Side-chain swaps in an antibody Fv against YqiB

The target is the uncharacterized protein YqiB from Escherichia coli O157:H7.

Target sequence: MKRYTPDFPEMMRLCEMNFSQLRRLLPRNDAPGETVSYQVANAQYRLTIVESTRYTTLVTIEQTAPAISYWSLPSMTVRLYHDAMVAEVCSSQQIFRFKARYDYPNKKLHQRDEKHQINQFLADWLRYCLAHGAMAIPVY

Starting Fv, numbered sequentially along each chain: VH: QITLKESGPTLVKPTQTLTLTCTVSGFSLTLYNVNWIRQPPGKALEWLGVIAHDGNTGYNAAFMSRLTITKDNSKNQVVLTMNNMDPVDTATYYCARDLIPLPSSGLGYWGQGTLVTVSS VL: DIQMTQSPSSLSASVGDRVTITCKASQDSGSLPAWYQQKPGKAPKLLIYDASYRATGVPDRFSGSGYGTDFTFTISSLQPEDIATYFCQQWDGSTATFGQGTKLEIK

Co-folded model of the target and the binder:
């Protein structure tokens, strides 16, 4: 069966980079329900394993502090593909807004960049976390 | 590829309402916050407010009685409305995107700014 | 509510000098400042965020440090292109506040 692969070399490299970086933040135990929380600067995030199979891992990323909305990360669901070594954002309430309405120039921009924009956002967050040395929060 | 560009009138009369539009490209308004900042000629930067990725807003208390920020995610537009303009409101107005929606990440991307003059 | 006071308000230095600008918050908000460079007629450019982290593409000679209410921005060896006004900025809960700026000139 043909492997999922984007036709865009730049999109593929972004998803490969996201896989490499996100994997560094996942819980050691990848059983469904496992979590890890991080303090990154003055924000806290929680990663939760939703699904884990031989072929893919599904992770949610959410901000747990602070609760002020304009400092809140949109929650993301990310699928890691183990064989292809790529990660992509696969579900988010924000994705539906890319297609809500457009005029001609906006539609072309949305269609061309839609998937790229969401995965670029994940990459931005990962770089920020790793630059600040994301520190796991003890759970007892 | 990330751009922000301010547009609107460059001259406004006292007591009138200013409306400025920030048109963005290269990122989604559903993922990032957009801030408005102004700078009177030769003076310090002054934060006006923010509209978050989810549509919630925050305002500088000094301006909140006459300031409104709205957006249209599908049009990639953020709109600043400021009522009852006065000559002291003469400034260059900027829109800026955060680096990431975090309290301390800083404003990583700025528009070129638009000078608004308030005079009779 | 928070006030950000920069020192000095203006500064004259020679190429190669170490330049230090400070920013003091009137109270500890629990957040860390950003530092911006602004050249005449241009929008501000983010140099430092979260007190000490350089933005992408910012030269190593720019650095920041501090905690609580006292923050420092340093140019380790001043270059001619560093002539600009520098601003600190910090969040106080839900609002942002900028310092009044420091104008840097070459002797």
């Amino acid at each position: 069966m043909k492997r999922y692969t984007p036709d865009f070399p730049e999109m593929m490299r972004l998803c490969e980079m996201n896989f490499s970086q996100l994997r560094r933040l996942l819980p050691r135990n990848d059983a469904p329900g496992e979590t890890v929380s991080y303090q990154v600067a003055n924000a806290q995030y929680r990663l939760t394993i939703v699904e884990s199979t031989r072929y893919t891992t599904l992770v949610t990323i959410e901000q747990t502090a602070p609760a002020i909305s304009y400092w809140s990360l949109p929650s993301m669901t990310v699928r890691l593909y183990h064989d292809a070594m790529v990660a992509e954002v696969c579900s988010s309430q924000q994705i539906f807004r890319f297609k809500a309405r457009y005029d001609y120039p906006n539609k072309k921009l949305h269609q061309r960049d839609e998937k790229h924009q969401i995965n670029q956002f994940l990459a931005d967050w990962l770089r920020y976390c790793l630059a600040h040395g994301a520190m796991a929060i003890p759970v007892y | 590829q990330i751009t922000l560009k301010e547009s609107g009138p460059t001259l406004v009369k006292p007591t009138q309402t200013l409306t400025l539009t920030c048109t963005v490209s290269g990122f989604s308004l559903t993922l990032y916050n957009v801030n408005w900042i102004r700078q009177p000629p030769g003076k310090a930067l002054e934060w006006l407010g923010v509209i978050a990725h989810d549509g919630n807003t925050g305002y500088n208390a000094a301006f909140m009685s006459r300031l409104t920020i709205t957006k249209d995610n599908s049009k990639n537009q953020v709109v600043l409305t400021m009522n009852n303009m006065d000559p002291v409101d003469t400034a260059t107005y900027y829109c800026a995107r955060d680096l990431i929606p975090l309290p301390s990440s800083g404003l990583g991307y700025w528009g070129q700014g638009t000078l608004v003059t308030v005079s009779s | 509510d928070i006030q950000m006071t920069q020192s000095p308000s203006s500064l004259s230095a020679s190429v190669g000098d170490r330049v230090t600008i400070t920013c003091k918050a009137s109270q500890d908000s629990g957040s860390l400042p950003a530092w911006y460079q602004q050249k005449p007629g241009k929008a501000p450019k983010l140099l430092i965020y979260d007190a000490s982290y350089r933005a992408t593409g910012v030269p190593d000679r720019f650095s920041g440090s501090g905690y609580g209410t006292d923050f420092t921005f340093t140019i380790s060896s001043l270059q001619p292109e560093d002539i600009a006004t520098y601003f600190c900025q910090q969040w106080d809960g839900s609002t942002a506040t900028f310092g009044q700026g420091t104008k840097l000139e070459i002797k």

All structures and binding outcomes described here are computational predictions, and none comes from an assay.

The first trial swaps VH Tyr32 to Leu, VL Tyr49 to Ser and VL Ser94 to Tyr, and the model says the interface weakens. VH Leu32 still meets target Phe121 but cannot keep the hydrogen bond to target Asp124, and VL Ser49 no longer reaches target Tyr128. These losses may outweigh the new contact of VL Tyr94 with target Trp71. The starting Fv remains the template, the best design so far, on which each trial is built.

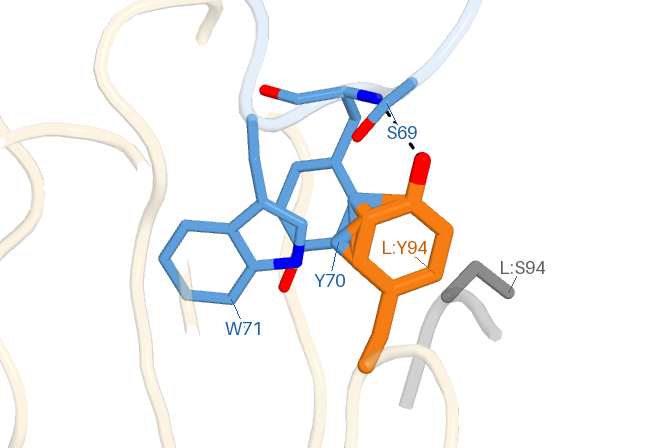
VL Ser94 to Tyr, with the old side chain in gray, the new one in orange and target Ser69, Tyr70 and Trp71 in blue. Dashes in these pictures mark polar contacts in a single prediction; a bond that most other predictions lack is treated as absent in the text.

The next swap is VH Thr30 to Gln, and predicted binding improves slightly. Threonine rests against target Gln94 and Arg97, whereas glutamine only grazes the target from Ile95 to Phe98. The contacts do not explain the small gain, but VH Gln30 enters the template.

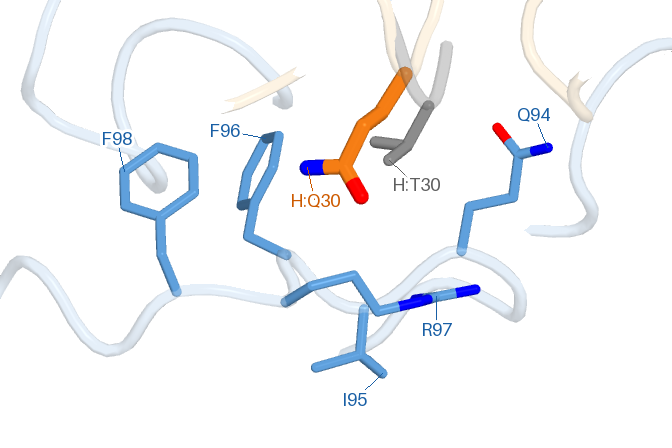
VH Thr30 to Gln, beside target residues Gln94 to Phe98.

For VH Tyr32 to Trp, VH His53 to Phe and VL Ser94 to Asp together, the computed verdict is neutral. Both new rings trade hydrogen bonds for packing, VH Trp32 against target Phe121 and Asp124, and VH Phe53 against target Pro74, Phe96 and Arg97. VL Asp94 adds a hydrogen bond to target Tyr70. The Fv also shifts on the target, blurring the part each swap plays, and none is kept.

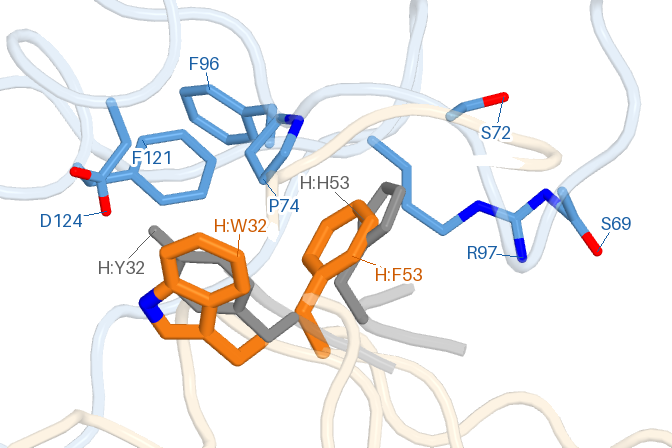
VH His53 to Phe and VH Tyr32 to Trp, with target Pro74, Phe96, Phe121 and Asp124.

If the binder is given VH Pro101 to Ile, it is expected to bind much as before. Isoleucine keeps the contact with target Phe121 and adds target Trp71, Ser72 and Pro74, while VH Asn56 loses its hydrogen bond to target Ser69. Wider contact brings no clear benefit, and proline stays.

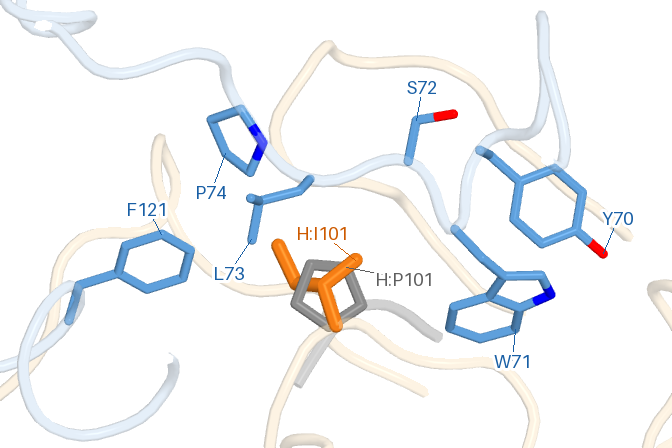
VH Pro101 to Ile, among target Trp71, Ser72, Pro74 and Phe121.

With VH Leu31 to Val, VH Leu102 to Met and VL Trp91 to His, predicted binding deteriorates sharply relative to the template. There, VH Leu31 lies against a patch that includes target Ile118 and Phe121, VH Leu102 against target Tyr128, and VL Trp91 against target Trp71. The variant cannot be placed reliably, so loss of nonpolar packing is only a possible cause.

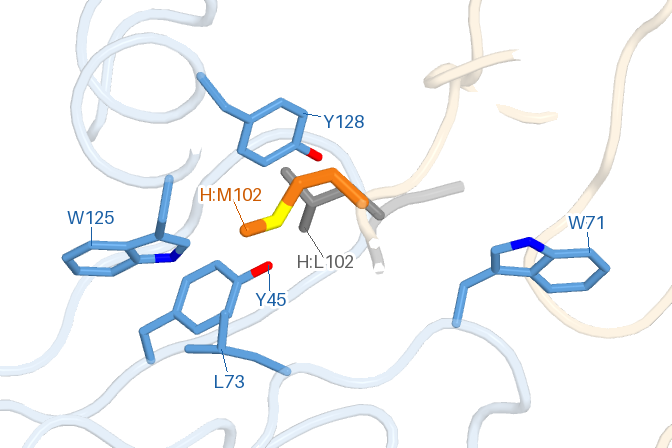
VH Leu102 to Met, with the old binder laid onto the new pose, near target Trp71, Trp125 and Tyr128.

The model says that VL Tyr49 to Thr, VL Asp50 to Ser and VL Ser94 to Leu weaken the interface slightly. VL Thr49 and VL Ser50 both hydrogen-bond to target His132, the serine also to target Tyr128, but the former packing against these rings is gone. VL Leu94 adds contact with target Ile68. Small polar groups may not quite replace the surface of a tyrosine.

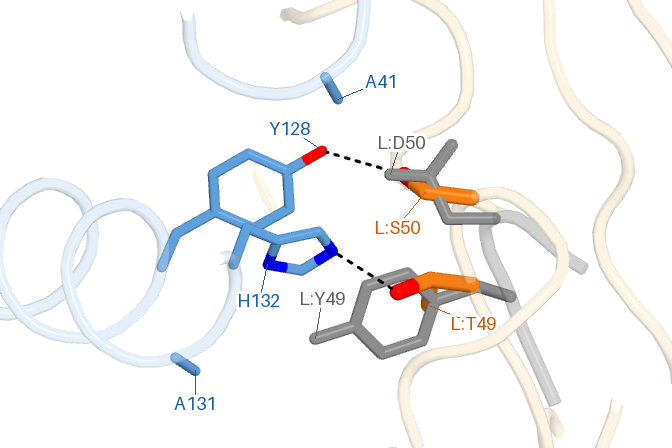
VL Asp50 to Ser and VL Tyr49 to Thr, facing target Tyr128, Ala131 and His132.

The next trial concerns VH His53 to Phe, VH Ile100 to Phe and VH Leu102 to Ser, and predicted binding improves. VH Phe53 gives up a hydrogen bond to the backbone of target Ser72 and lies along target Ser72, Leu73 and Pro74, a partly nonpolar stretch that plausibly suits a phenyl ring. VH Phe100 exchanges target Trp125 for Arg127 and, like VH Ser102, keeps contact with target Tyr128. Nearby, VH Pro101 gains target Asp124 and Trp125, and VH Ser104 hydrogen-bonds to target Tyr128, suggesting a better seated CDR-H3 loop. No single swap can take the credit, and all three join the template.

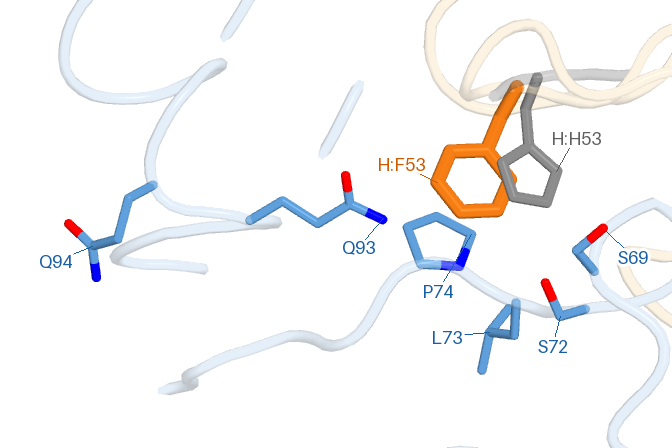
VH His53 to Phe, alongside target Ser72, Leu73, Pro74 and Gln94.

On VH Gln30 to Thr, VH Phe53 to Tyr and VH Phe100 to Tyr, the modelled verdict is little change. VH Tyr53 hydrogen-bonds to target Ser72, VH Tyr100 keeps target Arg127 and Tyr128, and VH Thr30 makes only glancing contact. The added hydroxyls seem tolerated in this combination, and the template stands.

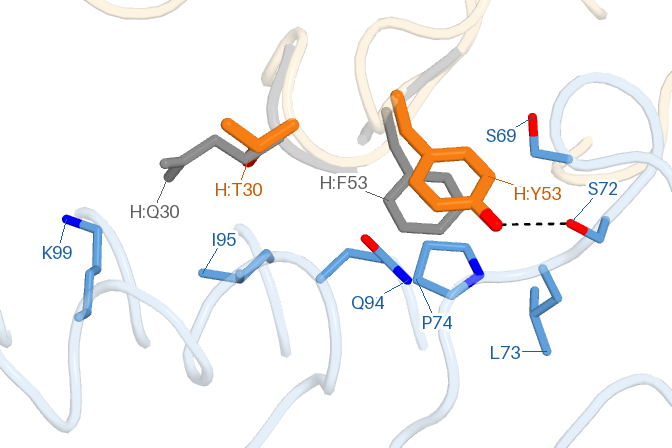
VH Phe53 to Tyr and VH Gln30 to Thr, with target Ser72, Pro74, Gln94 and Ile95.

Given VH Thr57 to Leu, the Fv is predicted to bind about as well as the template. Either side chain merely brushes target Tyr70, so a larger nonpolar group probably finds little to bury. Threonine is retained.

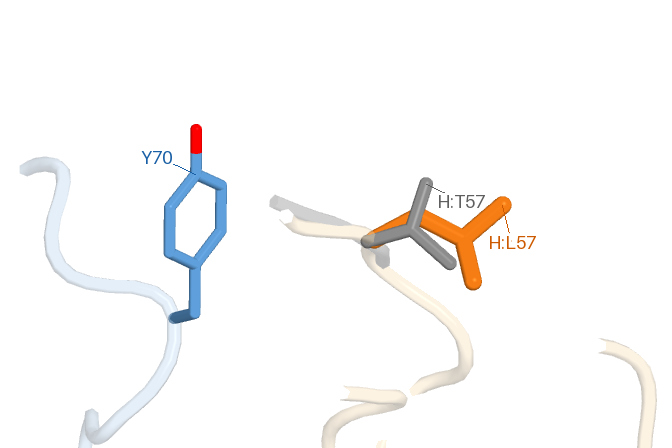
VH Thr57 to Leu, near target Tyr70.

With VH Gln30 to Met, VL Tyr53 to Leu and VL Ser94 to Gln, computed binding persists essentially unchanged. VH Met30 reaches target Gln94, Asp103 and Asn106, where glutamine has no lasting partner. VL Leu53 still meets target His132, and VL Gln94 keeps the hydrogen bond to target Tyr70, which uses the binder's backbone and so needs no particular side chain. The swaps are set aside.

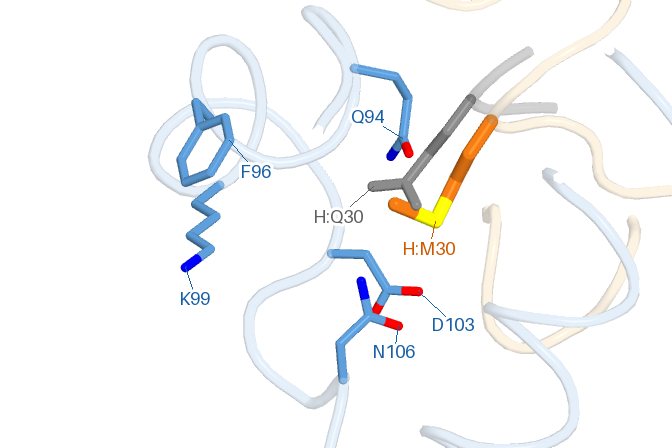
VH Gln30 to Met, with target Gln94, Asp103 and Asn106.

According to the model, VH Thr57 to Tyr with VH Ser102 to Leu weakens the interface. VH Tyr57 stays marginal, but VH Leu102 leaves target Tyr128 for Trp71 and Ser72, its backbone bonding to target Tyr45. VH Pro101 also loses target Asp124. The bulkier residue may unsettle CDR-H3, although the paired swap prevents a firm assignment.

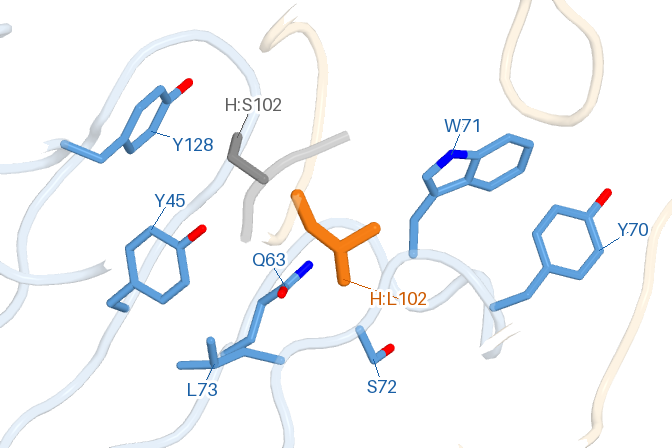
VH Ser102 to Leu, amid target Tyr45, Trp71, Ser72 and Tyr128.

The swaps considered next are VH Tyr32 to Val, VH Phe100 to Val and VL Asp50 to Ile, and predicted binding worsens greatly. They remove rings that meet target Phe121, Arg127 and Tyr128, along with groups that hydrogen-bond to target Asp124, Tyr128 and His132. Branched aliphatic side chains offer neither feature, a plausible cause, though no dependable structure of this complex emerges.

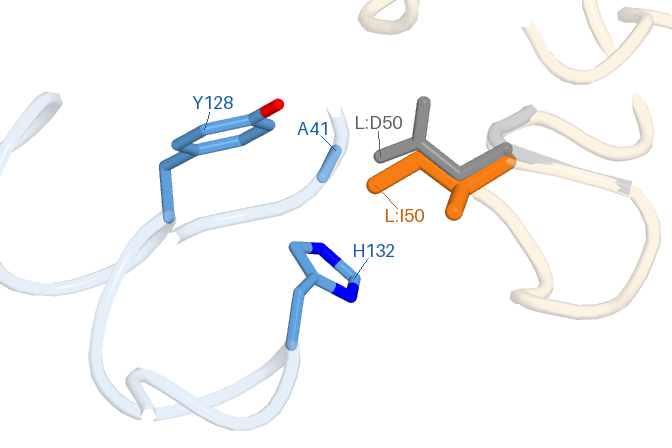
VL Asp50 to Ile, with target Ala41, Tyr128 and His132.

For VH Leu31 to Val, VH Asn35 to Met and VH Ala52 to Val, the computed verdict is destabilizing. VH Val31 keeps target Ile118 and Phe121 while exchanging Gln117 for Pro74, VH Met35 gains target Trp71, and VH Val52 stays on target Tyr70. VH Asn56 loses target Ser69, but overall the contacts do not account for the decline.

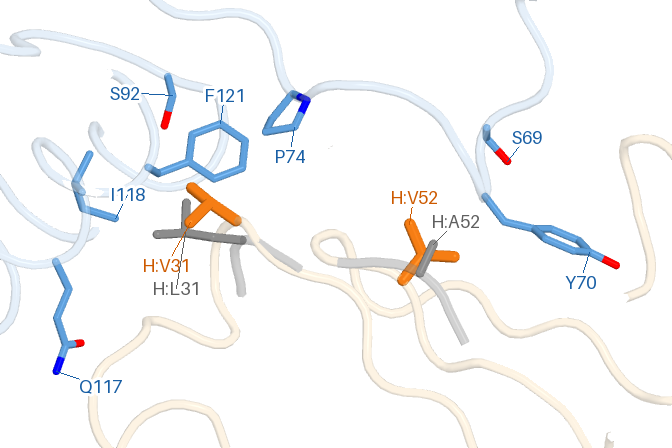
VH Leu31 to Val and VH Ala52 to Val, with target Tyr70, Pro74, Ile118 and Phe121.

If the template receives VH Phe100 to Glu, VH Pro101 to Ile and VL Ser94 to Ile, it is expected to bind far worse. VH Glu100 keeps target Tyr128 but loses Arg127, despite the opportunity to pair charges. VH Ile101 has the same partners as proline, and the backbone of VL Ile94 bonds to target Trp71 as well as Tyr70. Since VH Ile101 alone is neutral on an earlier template, suspicion falls on the glutamate, whose charge would be costly to strip of water, but its effect is not isolated.

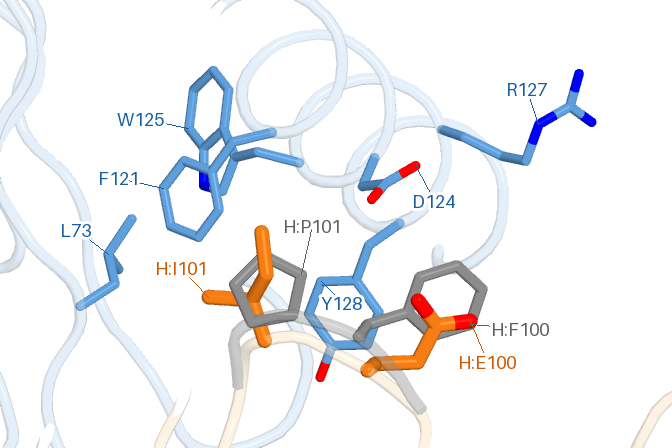
VH Pro101 to Ile and VH Phe100 to Glu, against target Phe121, Asp124, Trp125, Arg127 and Tyr128.

With VH Gln30 to Thr and VH Tyr32 to Trp, predicted binding improves on the template. VH Thr30 settles against target Phe98, where glutamine has no steady partner. VH Trp32 stays on target Phe121 but gives up the hydrogen bond to target Asp124, which VH Phe100 now touches. The broad indole may cover this helical surface better. Each swap has already appeared in a neutral combination, so the benefit seems to depend on its surroundings. Both enter the template.

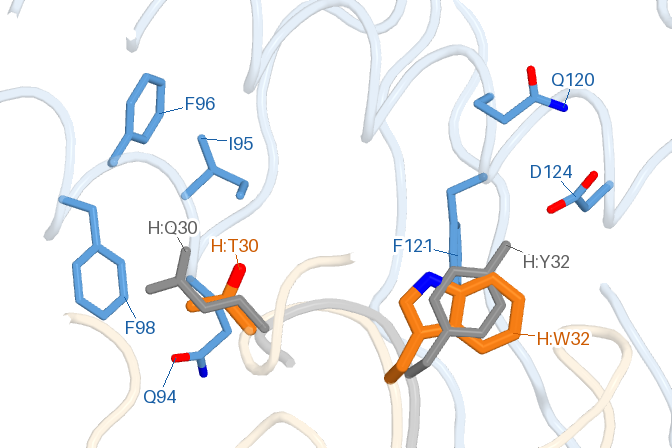
VH Gln30 to Thr and VH Tyr32 to Trp, with target Phe98, Phe121 and Asp124.

The model says that VH Trp32 to Tyr with VH Phe53 to Tyr weakens the interface. VH Tyr32 restores the hydrogen bond to target Asp124, and VH Tyr53 adds others to target Ser72 and Gln94, while VH Phe100 loses target Asp124. These bonds may do little more than replace bonds to water. The earlier tolerance of VH Tyr53 points tentatively to loss of the indole as the cause.

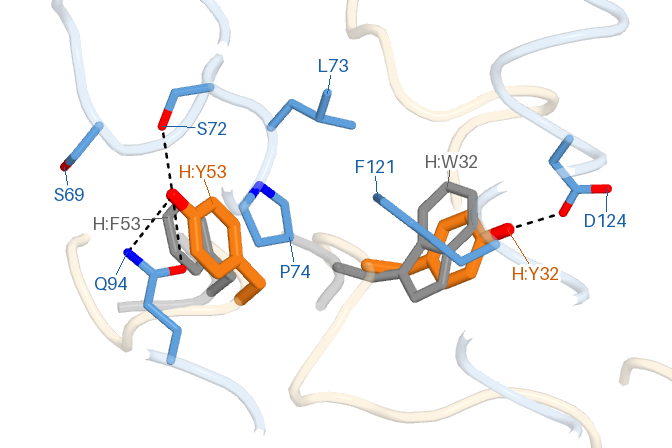
VH Phe53 to Tyr and VH Trp32 to Tyr, with target Ser72, Gln94, Phe121 and Asp124.

Next come VH Ser102 to Leu, VH Ser105 to Trp and VL Trp91 to Gln, and modelled binding worsens greatly. Both serines touch target Tyr128, whereas their large replacements turn to target Trp71, which VL Gln91 still meets. VH Pro103 loses that tryptophan, and VH Ser104 loses its hydrogen bond to target Tyr128. As before, added bulk appears to draw CDR-H3 off the tyrosine, though removal of the VL indole may contribute.

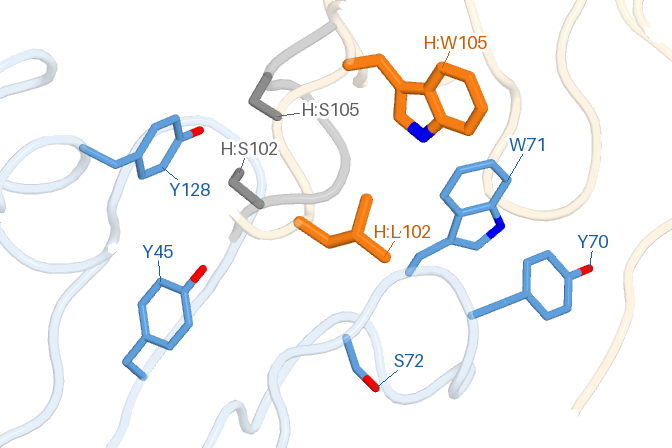
VH Ser102 to Leu and VH Ser105 to Trp, with target Tyr45, Tyr70, Trp71 and Tyr128.

For VH Asn56 to Asp and VL Pro33 to Ala, the predicted verdict is destabilizing. VH Asp56 turns a packing contact with target Ser69 into a hydrogen bond, and VL position 33 has no stable target contact in either form. Elsewhere, VL Ser31 loses its hydrogen bond to target Asn42, and VH Thr30 leaves target Phe98. Either the new charge or a looser CDR-L1 loop could be responsible.

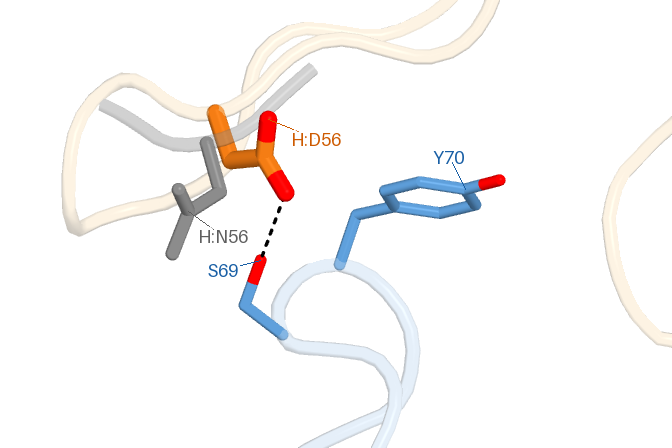
VH Asn56 to Asp, beside target Ser69 and Tyr70.

The best design overall carries VH Tyr32 to Trp, VH His53 to Phe, VH Ile100 to Phe and VH Leu102 to Ser, with VH position 30 back at its original threonine. It is predicted to bind far better than the starting Fv, and its interface is modelled with confidence.

Final sequence: VH: QITLKESGPTLVKPTQTLTLTCTVSGFSLTLWNVNWIRQPPGKALEWLGVIAFDGNTGYNAAFMSRLTITKDNSKNQVVLTMNNMDPVDTATYYCARDLFPSPSSGLGYWGQGTLVTVSS VL: DIQMTQSPSSLSASVGDRVTITCKASQDSGSLPAWYQQKPGKAPKLLIYDASYRATGVPDRFSGSGYGTDFTFTISSLQPEDIATYFCQQWDGSTATFGQGTKLEIK

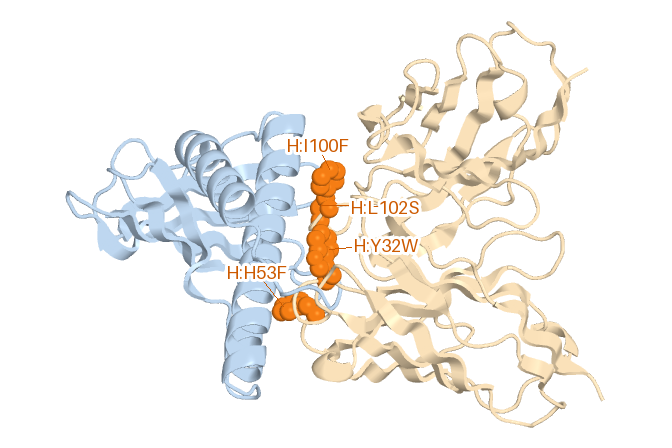
The whole final complex, with the target in pale blue, the binder in pale orange and the side chains that differ from the start as orange spheres.

The predictions favor a binder that covers two target surfaces, the helix from Ile118 to His132 and the loop from Ser69 to Pro74. On the helix, they favor broad nonpolar side chains: VH Leu31, Trp32 and Pro101 around target Phe121, and an aromatic ring at VH position 100 against target Arg127 and Tyr128. Small polar residues at VH positions 102, 104 and 105 surround that tyrosine, joined by the ring of VL Tyr49 and by VL Asp50, which also hydrogen-bonds to target His132. On the loop, they favor VH Phe53 along target Ser72 to Pro74, VL Trp91 and VH Pro103 on target Trp71, and hydrogen bonds to target Tyr70 from VH Asn33 and the backbone of VL position 94.

The predictions disfavor combinations that put valine or glutamate at VH position 100, add bulk at VH positions 102 and 105, shorten VH Leu31, or replace the large rings at VH position 32 and VL positions 49 and 91 with smaller groups. Most of these preferences are inferred from grouped swaps. Single swaps at VH positions 30 and 57 change little, and extra hydrogen bonds are no assurance of better predicted binding.